A phenylalanine on a loop of the target, a bacterial UBC core domain-containing protein, is touched by both interface helices of the 65-residue minibinder studied here.

Target: MSGQYKTIDEQIAAMRSDWPLFRAHKVDRHSAVWTGDVKPQFACYRIEIRYEIGDFPEVRILLPELIRKPEYTDGPLPHVYGPLSDPTLCLFDPAANEWDGTMLISRTTIPWSIDWTVFYEFWLMTGVWSGGGRHPGSAQEAVQQ

Starting binder: SDLAADLREILAHLGFAEQARVYFDENGDFVVIVRGIEDPALMKEFAEKFVEINGPEVPSHIYVS

Computed backbone of the complex, before any changes:
């Protein structure tokens, strides 16, 4: 038996407990949006998490606007889904079952977003994404639905 | 663009547009000055890595405080 599937209220409660400075907006009984700031190394990143029961969490960087570097080896912007005009972060591999609704966003999506921004800042310096192997985002090239 | 423009863009993106000066001096040396940084050691390490990878043959002077 896999773990118990979490309700939106359970996700909101866990987020409030683990990340009290994040703001939650419950859209309905099946979906929510969170916004909050993370600071991995240098910049402060405002992120948005959109989640609907039955789907995967989607994370966007609201501020600052991510830089594109088409000349970099891993450019123009690595480990994102969707068009570069509206990217979401590639934090896990859905095909490898690295996330499902039995997991807490507060214990997966948030730490993985922080890791993503650490690797993004290193990528700005080096042109190479070095974060391929040691966190749930190792499925970073997985197709997002 | 050039090494100085590239680093200025990165530092501005990281929120340090007003704290940073990046230029080539009259000797052709690469100068990076960043002031008012909460973690100057980490920022200096960041700037040193940038130069090592993007301009390894360029003499540089990096001042972070």
């Amino acid at each position: 038996m896999s773990g118990q599937y979490k309700t939106i209220d359970e996700q909101i409660a866990a987020m409030r407990s683990d990340w009290p400075l994040f703001r939650a907006h419950k859209v309905d009984r099946h979906s929510a949006v969170w916004t909050g700031d993370v600071k991995p190394q240098f910049a402060c990143y405002r992120i948005e998490i959109r989640y609907e029961i039955g789907d995967f969490p989607e994370v966007r960087i609201l501020l600052p606007e991510l830089i594109r570097k088409p000349e970099y080896t891993d450019g123009p912007l690595p480990h994102v889904y969707g068009p570069l005009s509206d990217p979401t972060l590639c934090l896990f591999d859905p095909a490898a079952n690295e996330w499902d609704g039995t997991m807490l966003i507060s214990r997966t999506t948030i730490p993985w977003s922080i890791d993503w921004t650490v690797f993004y800042e290193f990528w700005l310096m080096t042109g190479v994404w070095s974060g391929g192997g040691r966190h749930p985002g190792s499925a970073q090239e997985a197709v997002q639905q | 663009s050039d090494l100085a423009a590239d680093l200025r863009e990165i530092l501005a993106h990281l929120g340090f547009a007003e704290q940073a000066r990046v230029y080539f001096d009259e000797n052709g040396d690469f100068v990076v000055i960043v002031r008012g940084i909460e973690d100057p050691a980490l920022m200096k390490e960041f700037a040193e890595k940038f130069v090592e990878i993007n301009g390894p043959e360029v003499p540089s002077h990096i001042y972070v405080s």

That residue, Phe42, belongs to a largely hydrophobic site that includes the target helix running through Tyr120 to Thr126. All structures and outcomes here come from computation, and no binding was measured. Each step mutates the reference, meaning the best binder so far, and is compared with it.

Step 1. Binder His13, on helix 1, packs against target Pro64, Leu66, Ile67 and Tyr120, and hydrogen-bonds to Tyr120. Would you expect H13I to destabilise the complex?

Result: Yes, it is likely destabilised, and no reliable pose emerges. Isoleucine can supply neither the flat ring nor its hydrogen bond, which may explain the loss.

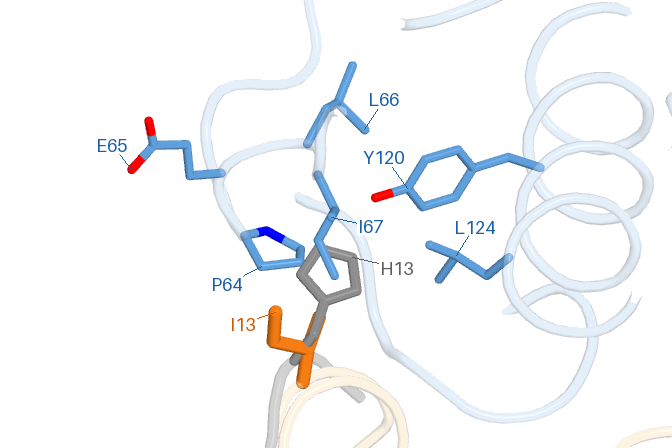
H13I near target Pro64, Ile67 and Tyr120, with the old side chain gray, the new one orange and target residues blue. Dashes in these pictures mark polar contacts in a single prediction; the text goes by what most predictions agree on, which may be fewer bonds.

Step 2. Binder Phe46, on helix 2, rests on target Phe42 and Met125. How does binding shift, if at all, when F46V accompanies H13V, at the Tyr120 contact?

Result: Predicted binding shifts sharply downward, and the binder's placement is uncertain. Two rings give way to short side chains, probably leaving gaps, though their separate costs are unknown.

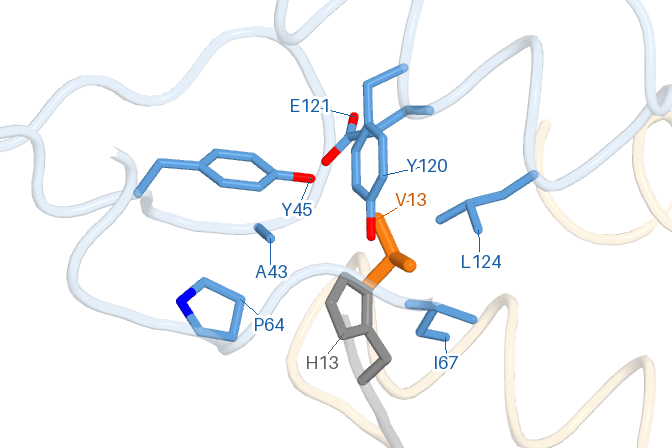
H13V, laid onto the earlier pose, near target Pro64, Ile67 and Tyr120.

Step 3. Binder Leu14, on helix 1, touches target Phe42 and Glu121. Does L14A improve complementarity?

Result: No, predicted binding worsens greatly, with no dependable pose. A lone methyl group probably leaves this space underfilled.

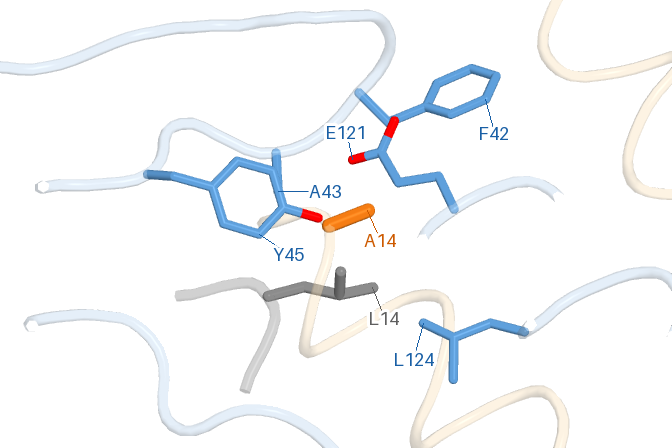
L14A near target Phe42 and Glu121.

Step 4. Binder Glu38, in a loop, forms a salt bridge with target Lys39. What verdict would you give E38L together with L14M, beside target Phe42?

Result: Unfavourable; predicted binding goes down and the pose is unresolved. Leucine cannot form the salt bridge, and flexible methionine may pack less snugly. Either could be responsible.

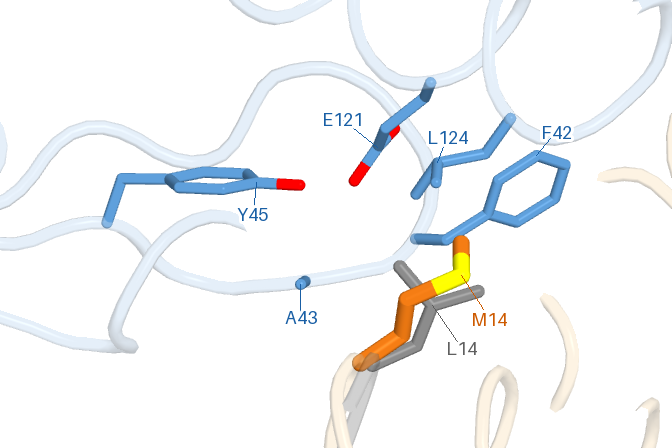
L14M near target Phe42, Ala43 and Glu121.

Step 5. Does H13R, replacing the binder ring that hydrogen-bonds to target Tyr120, leave the target bound more firmly?

Result: No, far less firmly in the prediction, which settles on no trustworthy pose. Arginine can donate hydrogen bonds, so its result, alongside isoleucine's, suggests that histidine's compact shape matters too.

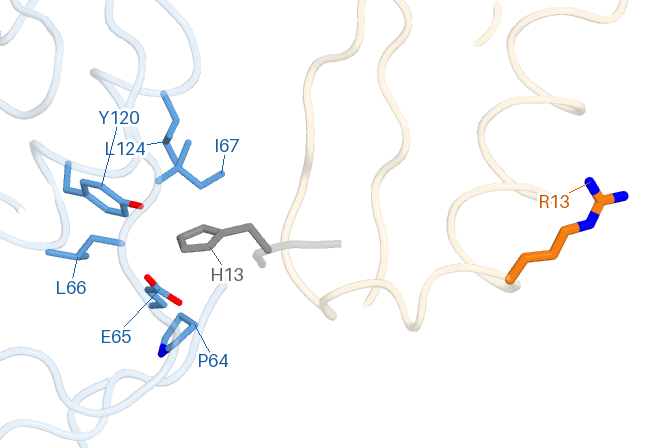
H13R, laid onto the earlier pose, near target Pro64, Ile67 and Tyr120.

Step 6. How would L14W, at the binder leucine touching target Phe42 and Glu121, change the interaction?

Result: It is predicted to strengthen it greatly, and this variant becomes the reference. Trp14 keeps those contacts, reaches target Ala43, Leu124 and Met125, and hydrogen-bonds to target Tyr45. Its broad ring appears to fill space that leucine left empty.

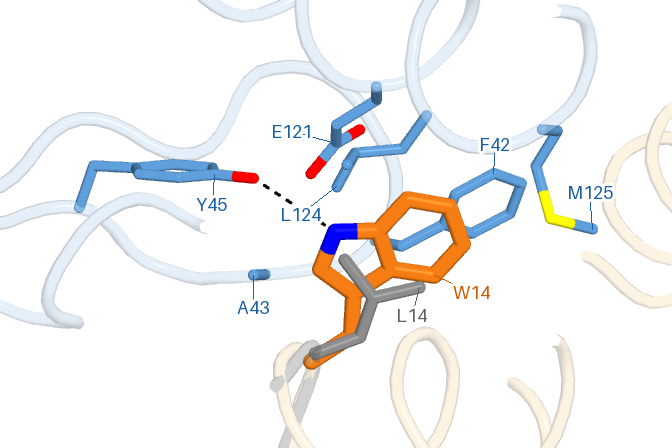
L14W among target Phe42, Tyr45, Leu124 and Met125.

Step 7. Binder Phe16, in a loop, touches target Phe42, while binder Leu42, on helix 2, touches target Gln41 and Phe42. Would you expect F16M with L42M to destabilise the complex?

Result: Yes, it is likely destabilised by a wide margin. Both methionines still meet target Phe42, but the Gln41 contact disappears. Flexible chains may enclose the target's ring less well than the original pair.

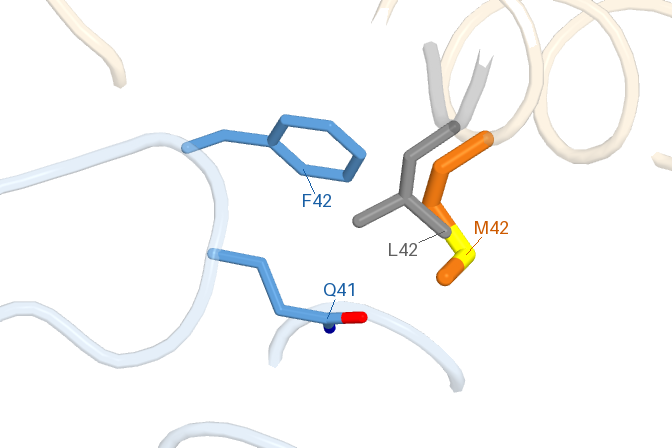
L42M beside target Gln41 and Phe42.

Step 8. Binder Trp14 lies between target Phe42 and the helix bearing Leu124 and Met125. Which way, if any, does W14R shift binding?

Result: Steeply downward in the prediction, with no credible pose. Arginine might seem a partner for target Glu121, but burying its charge among hydrophobic neighbours is probably costly.

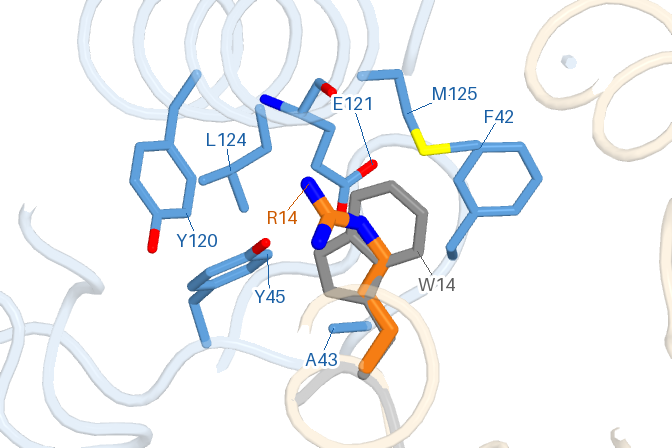
W14R, laid onto the earlier pose, near target Phe42, Glu121 and Met125.

Step 9. Binder Glu9, on helix 1, touches target Ile67 and forms a salt bridge with Lys69. Binder Phe46 now contacts target Phe42, Glu121, Phe122 and Met125. Does E9R with F46M improve complementarity?

Result: Yes, predicted binding improves, and both mutations enter the reference. Arg9 still touches target Ile67 but brings a like charge near Lys69, while Met46 keeps its contacts apart from Glu121. These changes do not explain the gain, and neither mutation can claim it alone.

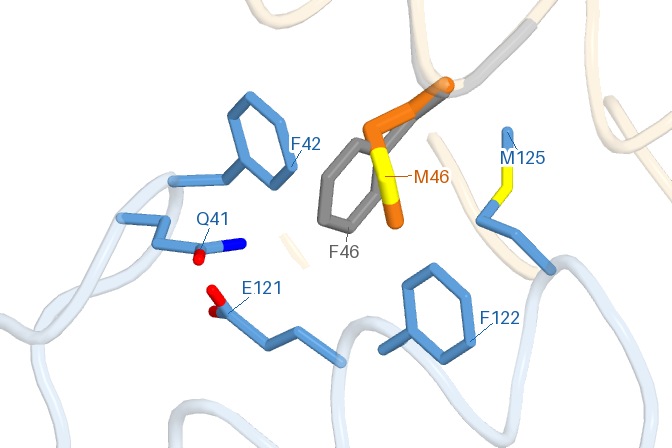
F46M near target Phe42, Phe122 and Met125.

Step 10. On binder helix 2, Ala47 grazes target Met125, Phe50 lies against it, and Ile53 meets target Thr126. What verdict would you give A47V, F50Y and I53A together?

Result: Favourable; predicted binding goes up, and all three are carried forward. Their contacts stay much the same, but binder Asp6 gains a salt bridge with target Lys69. A subtle reseating of the binder may help, though no single mutation is isolated.

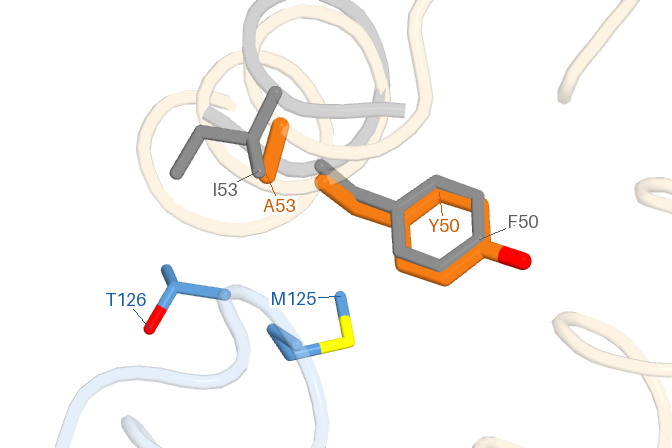
F50Y and I53A beside target Met125 and Thr126.

Step 11. Binder Trp14 hydrogen-bonds to target Tyr45, whereas the binder's loop residue Gly36 has no steady target contact. Does W14F with G36D hold the target more firmly?

Result: No, about as firmly in the prediction, so the reference stays. Phe14 retains most of the packing but loses target Ala43 and the hydrogen bond. Asp36 makes no lasting contact, and binder Ile10 loses touch with target Met125. Aromatic packing may therefore matter more at position 14 than the hydrogen bond.

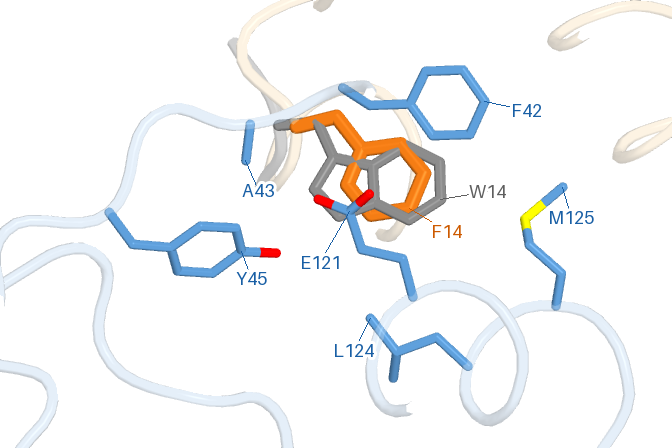
W14F among target Phe42, Tyr45, Leu124 and Met125.

Step 12. Binder Ile10, on helix 1, shares target Leu124 and Met125 with binder Trp14. How would I10W with W14I change the interaction?

Result: It is predicted to weaken it greatly, leaving the pose in doubt. The swap preserves composition, but may crowd position 10 while underfilling position 14.

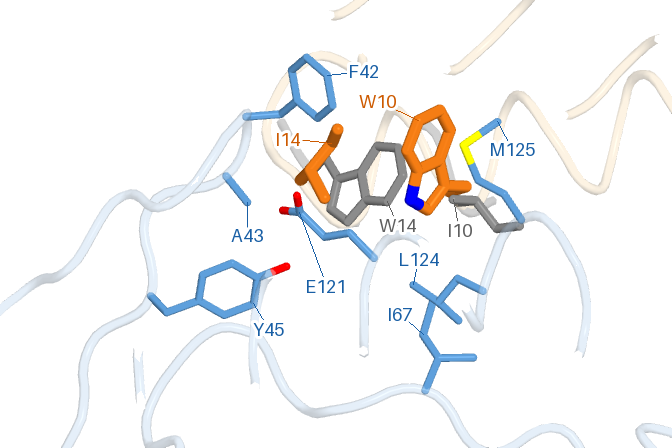
I10W and W14I near target Phe42, Leu124 and Met125.

Step 13. Binder Trp14 reaches target Phe42 and Tyr45, and binder Glu38 pairs with target Lys39. Would you expect W14Y with E38A to destabilise the complex?

Result: Yes, it is likely destabilised severely, and no convincing pose is found. Since phenylalanine was tolerated at position 14, the cause may be tyrosine's added hydroxyl, the missing salt bridge, or both.

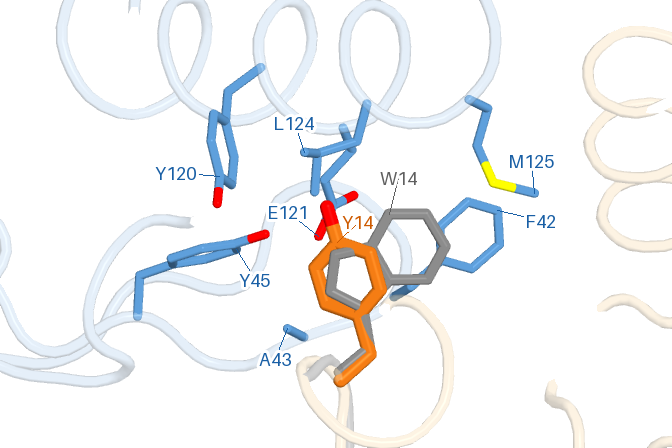
W14Y, laid onto the earlier pose, near target Phe42, Tyr45 and Leu124.

Step 14. How does binding shift, if at all, with I10D, where the binder's isoleucine meets target Leu124 and Met125?

Result: Predicted binding shifts far downward, and the binder cannot be placed reliably. Aspartate probably sheds water against these nonpolar residues without gaining a compensating partner.

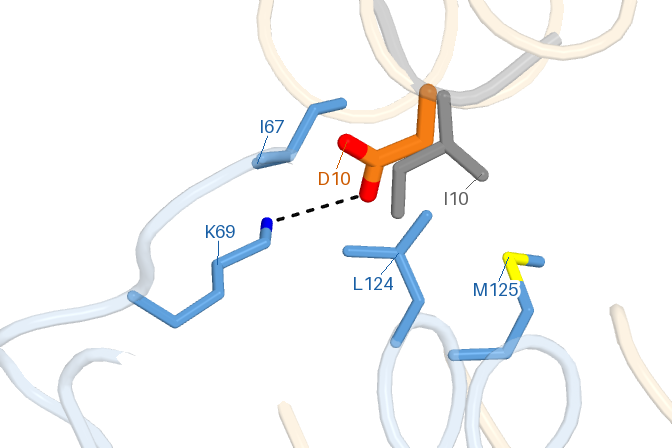
I10D near target Leu124 and Met125.

Step 15. Binder Phe16 leans on target Phe42, and binder Ala53 on target Thr126. Does F16I with A53V improve complementarity?

Result: No, predicted binding worsens. Val53 still touches target Thr126, but Ile16 has no stable target contact. Losing the ring at position 16 is the likelier cause, although it was not tested alone.

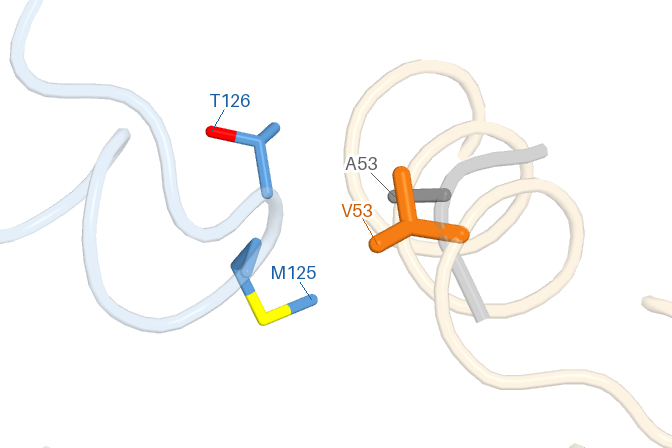
A53V beside target Met125 and Thr126.

Step 16. What verdict would you give A53R, at the binder alanine touching target Thr126?

Result: Neutral; predicted binding is roughly flat, and the reference stays. Arg53 contacts target Thr126 and Gly127 and hydrogen-bonds to the Thr126 backbone. The cost of ordering a long side chain may offset these additions.

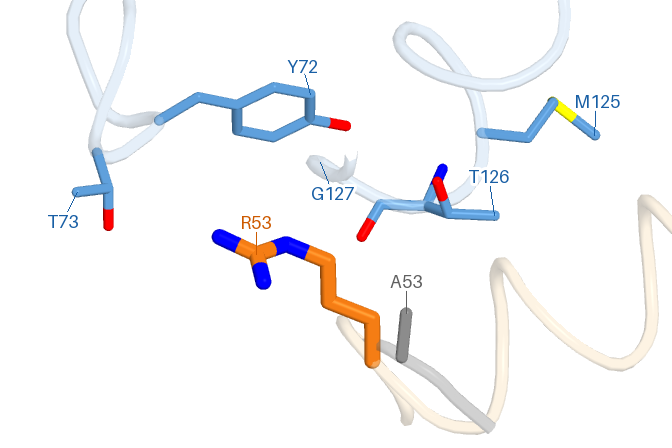
A53R near target Thr126 and Gly127.

The best design is the reference from step 10, carrying E9R, L14W, F46M, A47V, F50Y and I53A. It has a confidently modelled interface and is predicted to bind far better than the starting binder.

Final binder: SDLAADLRRILAHWGFAEQARVYFDENGDFVVIVRGIEDPALMKEMVEKYVEANGPEVPSHIYVS

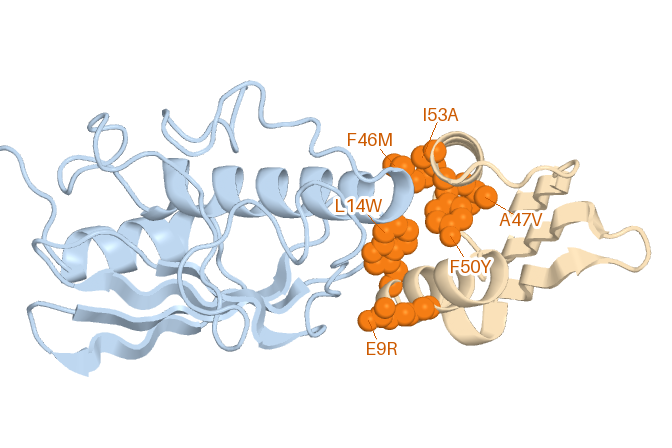
The final complex, with the target pale blue, the binder pale orange and the side chains that differ from the start as orange spheres.

For this target, the predictions favour a large, nonpolar aromatic side chain at binder position 14, between target Phe42, Leu124 and Met125. Tryptophan gives the clearest gain, and phenylalanine appears tolerated. They also favour histidine at 13, against target Tyr120, and a moderately sized hydrophobic residue such as isoleucine at 10.

Around target Phe42, they support keeping binder Phe16 and Leu42, with a substantial hydrophobic residue such as methionine at 46. Binder Tyr50 covers target Met125, while position 53 accepts either alanine or arginine. The salt bridges from binder Asp6 to target Lys69 and from binder Glu38 to target Lys39 seem worth keeping, though neither was tested in isolation.

Above all, the predictions argue against replacing binder His13, shrinking position 14, or burying charge at positions 10 and 14.